The target was an ABC transporter domain-containing protein from Mesangiospermae.

Target sequence: MATSSLSTVQSSFNPKPLQPSPQRVSPKLNSIRIPQNHSVHCGYSCFEVKDVSYRPPGTELNLLNKVTFSLPERRQLFNPFGLIFGQSGSGKTTLLQLLSGINKPTSGSICVQRYGNDGNPDQLPEQLSPEKVGIVFQFPERYFVADTIADEVTFGWPRRKSSLQVREHLALNLQRAVNWVGLNGVSLDKDPHSLSGGYKRRLALAIQLVEVPDLLILDEPLAGLDWKARADVVKLLKHLKKELTVLVVSHDLKELAALVDHSWRMEIGGFLREELLPV

Starting minibinder: SKEKVQKLAQLMIIFLFFHLKMSNPKVQKFYEEFQNVKSEKEVKELILEYFIYAVADQFGYPKVEDAPPEEREEILKEAQKYKDKFVEEIEKQ

Predicted structure:
């Protein structure tokens, strides 16, 4: 494992930010501080899901019906944190599969829309590329196939001399990702399945963060964890939110509430509506 | 069983997205093939075929047949290990 940082590792479970976020600007004009007073009203982008319906091929029922929502892309200092909640079987995981590019919507669009300083669209929407999306589905340990953490995180990397520059780039990114999720104190020779549940989640996140996504999606990230591990993952998500736009599907509303900027309920039948978290 | 076949195929599709990018045309080919498997034998053979491709690609070869014989053996052995681990983890209950 390449450890890069001489920074304090006092809280190996509390990763340090990769770099300081700019200070927030006055809330009256919003919200994220950038050096000096010019940045309050800069142009921005949103992830926009518009009228998305999905019916799996060969089936009669839509699992999602005209789902519409938006989540701002990273702006200035703070990234939005979205939470989708609702009953099991309502369509939440299906929506995440569409956002990640695993499945394609039957109708509707999933795009990034850019807006100018005047708040109007300033270019045509661009389809959200799966390459810009990081995703961790529920129980990610099911996808660990290697004997060591080193082999797991480097799965799919070129091994021979074919691309030294690519390997150097990936190694630097891995070091950043490992530090970001607080794994820099864990031996890379360890069996991934020997990790605690919380550390398995950190490993899954590190793999997704080697190439920094525009949108990080998590499906039930607290599922199956004891209370201490859940608290540690919540702290990690708070840390990651400083650099990334995050969308979470979860029923763990109380534990996540302090992170959430936008929330929606998925109703049975695949209908999404905006709803403040029930405190 | 039909349910087991669908479970293995679905989890393998998720594995592809978790570890790899969809921009690779061969990854998309495997994605489409996993959606169409019909039997447990077919899905397990396709999982092995994927890992052979993935390990060969790591060694710098588009196909395992393009590798020198000594590397071919190494690729096949490692691919079998990954396939066995993936299937084992799914079937562990």
């Amino acid at each position: 494992m390449a450890t890069s940082s001489l920074s304090t590792v006092q809280s190996s479970f509390n990763p340090k930010p990769l770099q300081p976020s700019p200070q927030r600007v006055s809330p009256k004009l919003n919200s994220i501080r950038i050096p000096q007073n010019h940045s309050v009203h800069c142009g921005y982008s949103c992830f926009e899901v518009k009228d998305v319906s999905y019916r799996p091929p060969g089936t009669e029922l839509n699992l999602l019906n005209k789902v519409t929502f938006s989540l701002p892309e990273r702006r200035q200092l703070f990234n939005p944190f979205g939470l989708i909640f609702g009953q099991s079987g309502s369509g939440k995981t299906t929506l995440l599969q569409l956002l990640s590019g695993i499945n394609k919507p039957t109708s509707g669009s999933i795009c990034v829309q850019r807006y100018g300083n005047d708040g109007n669209p300033d270019q045509l929407p661009e389809q959200l590329s799966p390459e810009k999306v990081g995703i961790v589905f529920q129980f990610p340990e099911r996808y660990f196939v290697a004997d060591t953490i080193a082999d797991e995180v480097t799965f799919g990397w070129p091994r021979r001399k074919s691309s030294l520059q690519v390997r150097e780039h990936l190694a630097l990114n891995l070091q950043r990702a490992v530090n970001w999720v607080g794994l820099n104190g864990v031996s890379l020779d360890k069996d991934p399945h020997s990790l605690s549940g919380g550390y398995k989640r950190r490993l899954a996140l590190a793999i997704q963060l080697v190439e920094v996504p525009d949108l990080l999606i998590l499906d039930e990230p607290l599922a199956g964890l004891d209370w201490k591990a859940r608290a540690d993952v919540v702290k990690l998500l708070k840390h990651l939110k400083k650099e990334l736009t995050v969308l979470v599907v979860s029923h763990d509303l109380k534990e996540l509430a302090a992170l959430v900027d936008h929330s929606w309920r998925m109703e049975i039948g695949g209908f999404l509506r905006e709803e403040l978290l029930p405190v | 069983s039909k349910e087991k076949v669908q479970k293995l195929a679905q989890l393998m599709i998720i594995f592809l997205f978790f570890h790899l990018k969809m921009s690779n045309p061969k990854v998309q080919k495997f994605y489409e093939e996993f959606q169409n498997v019909k039997s447990e034998k077919e899905v397990k053979e396709l999982i092995l075929e994927y890992f052979i491709y993935a390990v060969a690609d790591q060694f710098g070869y588009p196909k395992v047949e393009d590798a020198p014989p000594e590397e071919r053996e190494e690729i096949l052995k490692e691919a079998q290990k990954y396939k066995d681990k993936f299937v084992e983890e799914i079937e562990k209950q």

All structures and outcomes here came from computational prediction, not laboratory measurement.

Round 1 changed K to F at position 85 of the starting binder, the first reference. The lysine, in helix 4, lay against target V145. With this mutation, the complex was predicted to be less stable. The ring reached target V145 and H193, but binder Y82 lost target A146 and binder E89 lost target H193, suggesting that it crowded its neighbours.

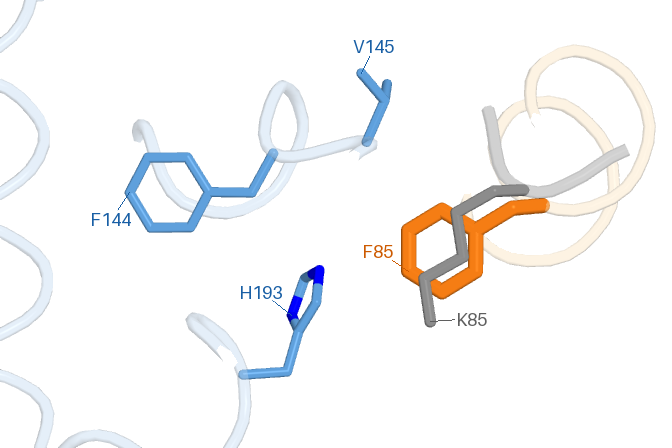
K to F at position 85 near target F144, V145 and H193, with the old side chain gray, the new one orange and target residues blue. Throughout, dashed lines are the polar contacts of just the one model drawn; some don't hold up in repeat predictions, and the text doesn't count them.

Round 2 combined A to P at position 54 with Y to A at position 82. The alanine grazed target F155, while the tyrosine covered target V145, A146 and F155. In this variant, the modelled interaction was greatly weakened. The binder shifted, the proline made no lasting contact, and position 82 kept only F155. Proline may have strained helix 3 while the missing ring exposed a hydrophobic patch, but the effects were not separated.

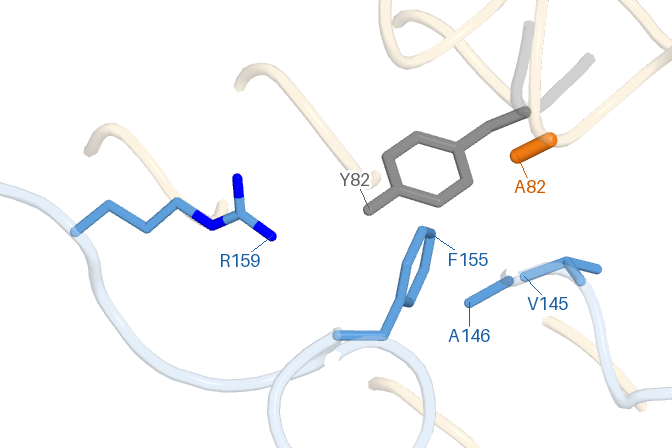
Y to A at position 82, with target V145, A146, F155 and R159.

Round 3 paired Y to V at position 31 with E to R at position 89. The tyrosine touched target I102 and hydrogen-bonded to its backbone; the glutamate rested on target H193. Predicted binding resembled that of the reference. Valine lost I102, while arginine hydrogen-bonded to target H193 and the F144 backbone, possibly balancing the loss.

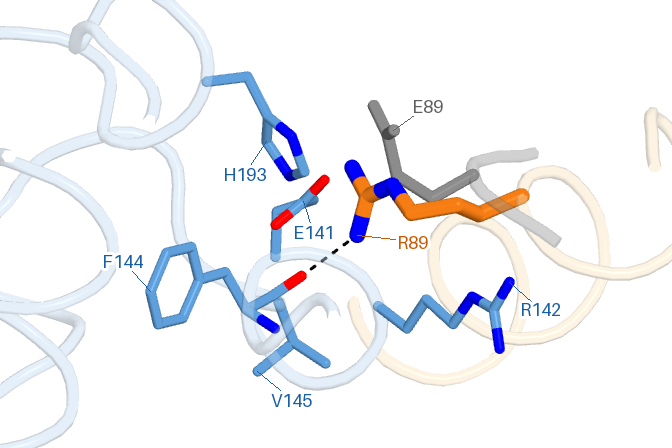
E to R at position 89, with target R142, F144 and H193.

Round 4 changed F to I at position 51, where helix 3 met target F155. Once the binder carried isoleucine, the complex was expected to be less stable. The new residue held no contact with the target, probably because its shorter, branched side chain could not span the gap.

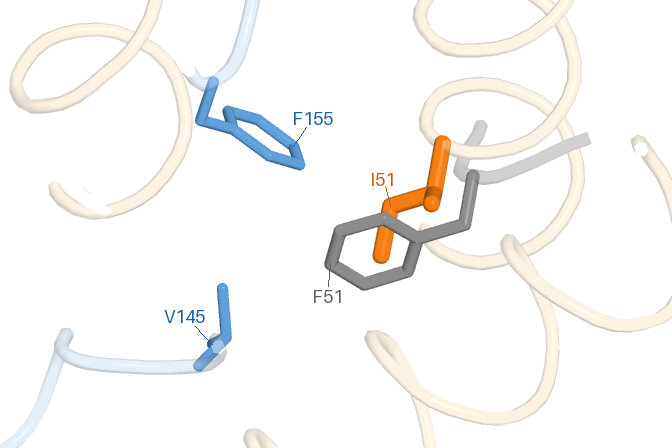
F to I at position 51, with target V145 and F155.

Round 5 introduced F to V at position 17 and Q to G at position 58. The phenylalanine lay on target G101 and I102; the glutamine touched target G156 and hydrogen-bonded to R159. The computed interaction was preserved in this variant. Valine retained I102 and glycine retained a backbone hydrogen bond with R159, which may have sufficed.

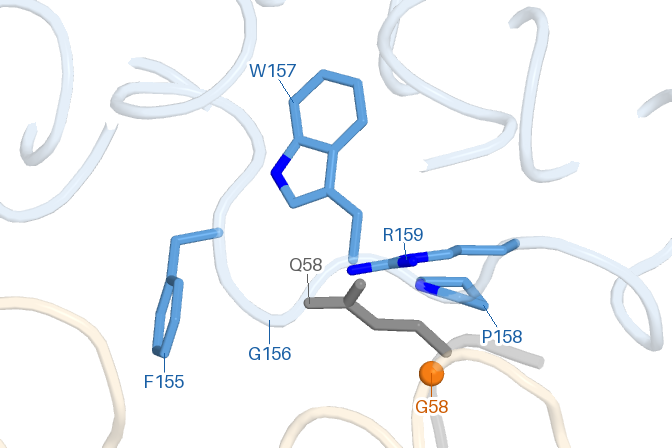
Q to G at position 58, with target F155 through R159.

Round 6 changed L to A at position 20 and A to R at position 54. The leucine, in a loop, only brushed target G156, as the alanine did target F155. Predicted binding surpassed that of the reference, until then still the starting design, and this variant replaced it. Position 20 made no stable contact, but arginine lay along F155 and G156, and the backbones of binder M22 and S23 gained hydrogen bonds to target E131. Either the arginine's reach or a resettled loop could have helped.

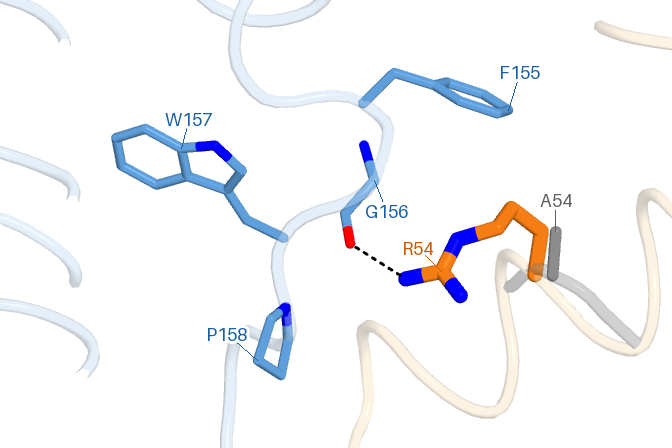
A to R at position 54, with target F155 through P158.

Round 7 changed Q to K at position 35, a helix 2 residue without a persistent target contact. With lysine there, the modelled complex was about as stable as before. Lysine also stayed clear of the target, so its charge presumably had little to act on.

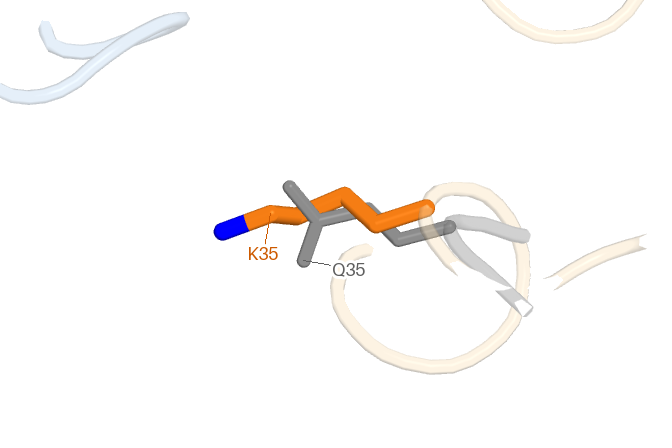
Q to K at position 35, with no target residue near enough to draw.

Round 8 changed L to G at position 11, where helix 1 pressed against target Y143. In the glycine variant, the predicted interaction was strengthened, and it became the reference. Glycine hardly reached Y143, but binder I90 now met that ring and binder I13 met target I102. Removing bulk may have let other residues settle closer, despite glycine's usual cost in a helix and a lost salt bridge between binder K85 and target D147.

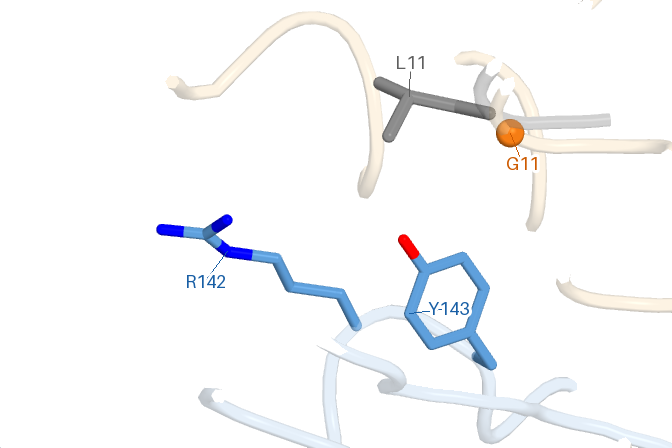
L to G at position 11, with target R142 and Y143.

Round 9 combined F to V at position 17 with Q to K at position 35. The ring touched target G101, I102 and P130, and the glutamine skimmed I102. Computed binding was close to that of the reference. Valine held I102 and lysine grazed target N103, suggesting that a smaller hydrophobic residue was adequate at position 17.

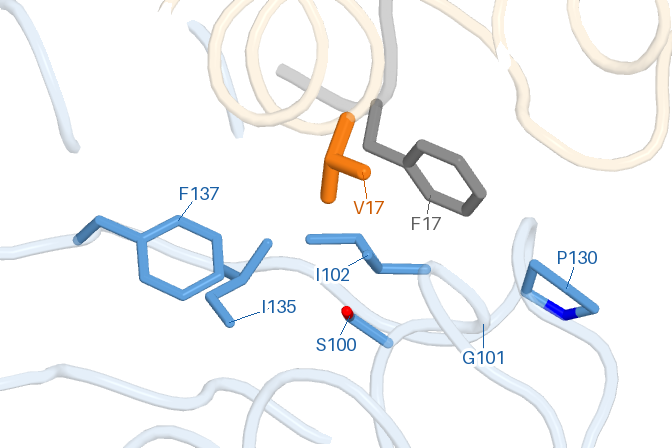
F to V at position 17, with target G101, I102, P130 and F137.

Round 10 paired F to V at position 17 with R to A at position 54. Besides the same ring contacts, this removed an arginine that lay on target F155 and G156 and hydrogen-bonded to the F155 and W157 backbones. Given both mutations, the complex was predicted to remain about as stable. The binder moved, with valine on target S100 and I102 and alanine just reaching F155. New hydrogen bonds from binder Q58 to target R159 may have compensated, so the arginine appeared dispensable here.

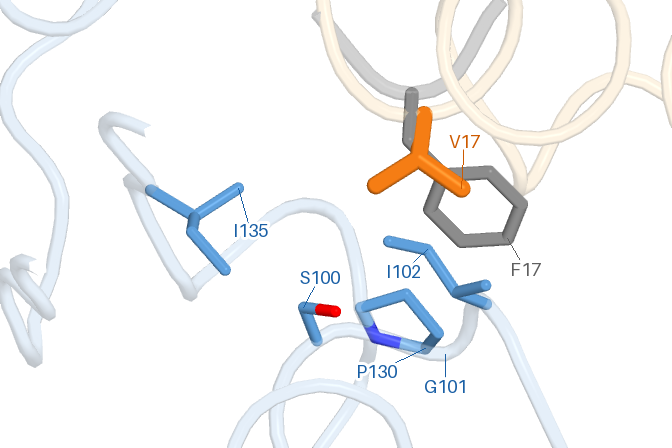
F to V at position 17, with target S100, G101, I102 and P130.

Round 11 introduced Y to V at position 31 and Q to K at position 35. The tyrosine hydrogen-bonded to the backbone of target I102, a residue the glutamine brushed. In this variant, the modelled interaction was maintained. The binder shifted, valine lost the bond, and lysine remained marginal. A new salt bridge between binder E71 and target R160 perhaps offset a small loss.

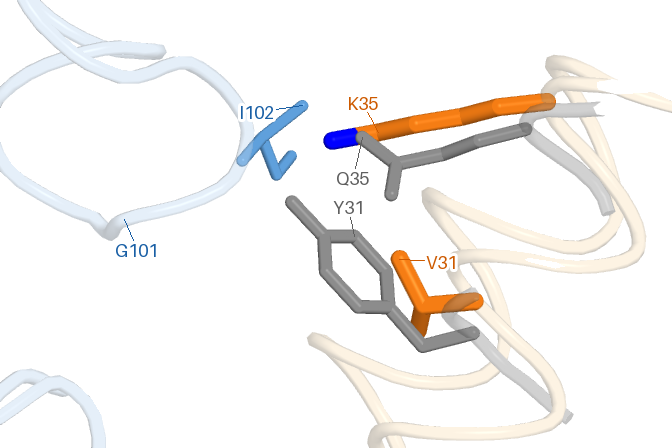
Y to V at position 31 and Q to K at position 35, with target G101 and I102.

Round 12 changed M to L at position 22 and Y to K at position 82. The methionine's backbone hydrogen-bonded to target E131, and the tyrosine covered target V145, A146 and F155. Predicted binding trailed that of the reference. Leucine lost the bond, and lysine kept V145 and F155 but not A146. As in round 2, the patch seemed to prefer a ring, though the accompanying mutation could have contributed.

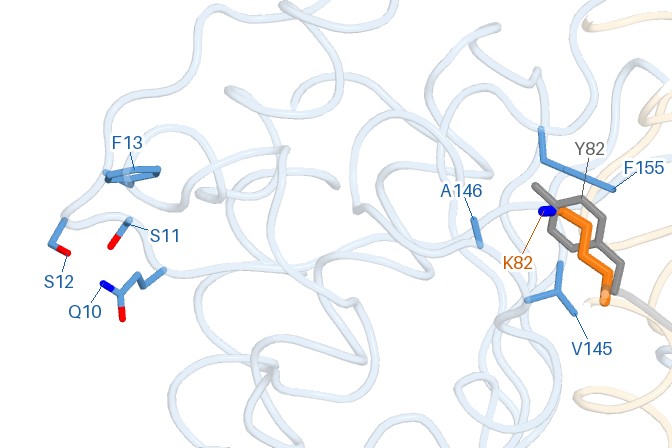
Y to K at position 82, with target V145, A146 and F155.

Round 13 changed F to Q at position 15, in helix 1, where the ring sat among target Y143, V145 and F155. With glutamine in place, the computed complex was less stable. Glutamine scarcely touched those three, the binder shifted, and its R54 lost hydrogen bonds to the target backbone. A polar amide was probably a poor filler for this hydrophobic site.

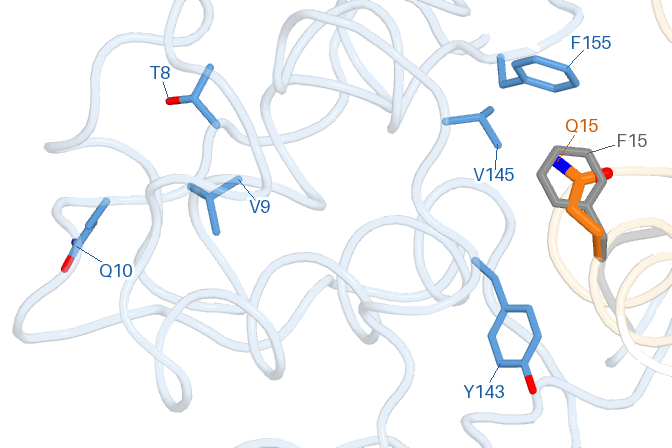
F to Q at position 15, with target Y143, V145 and F155.

Round 14 combined F to V at position 51 with D to Y at position 57. The phenylalanine touched target F155; the aspartate hydrogen-bonded to the target R159 backbone and formed a salt bridge with R160. In this variant, the predicted interaction was preserved. Valine lost F155, but the binder repositioned, with tyrosine against target P158 and binder Q58 bonding to target G156 and R159. These gains may have masked the kind of loss seen in round 4.

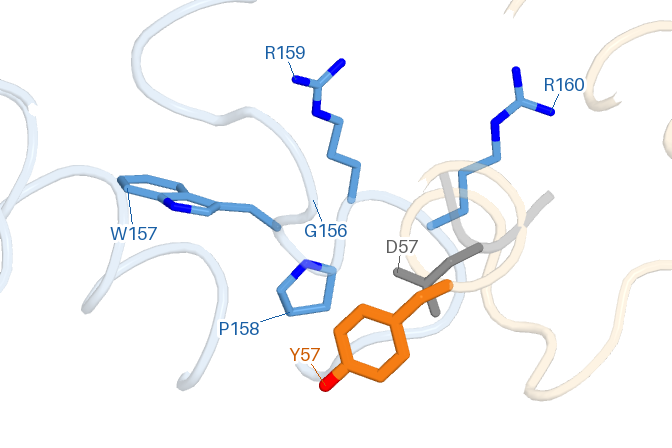
D to Y at position 57, with target P158, R159 and R160.

The best design overall was the round 8 variant, predicted to bind far better than the start. It carried L to G at position 11, L to A at position 20 and A to R at position 54.

Final sequence: SKEKVQKLAQGMIIFLFFHAKMSNPKVQKFYEEFQNVKSEKEVKELILEYFIYRVADQFGYPKVEDAPPEEREEILKEAQKYKDKFVEEIEKQ

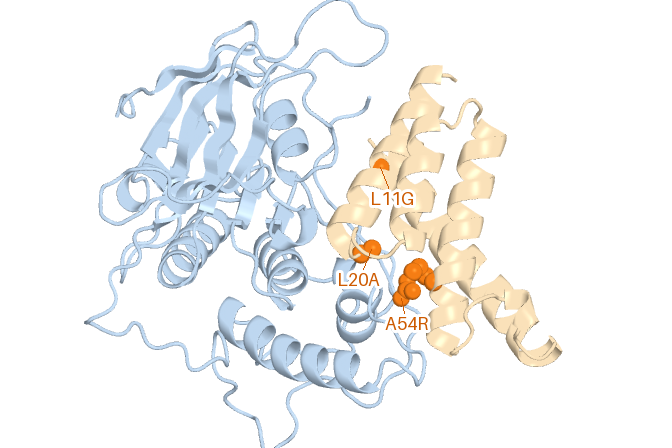
The final complex, with the target pale blue, the binder pale orange and side chains differing from the start as orange spheres.

The predictions favored a hydrophobic, largely aromatic binder face against target Y143, V145 and F155, supplied by binder F15, F51 and probably Y82. Binder I14 and F18 added nonpolar packing and binder H19 hydrogen-bonded to target Y143 and E152, although none of those binder positions was varied. Glycine was preferred to leucine at position 11, and alanine at 20 with arginine at 54 helped as a pair. Positions 17 and 31 accepted valine in the combinations tried, and 35 accepted lysine.

The predictions argued against a polar residue at binder position 15, phenylalanine at 85, and a shorter side chain at 51 without compensating contacts. Less certainly, because the mutations came in pairs, they also argued against proline at 54, leucine at 22 and removing the ring at 82.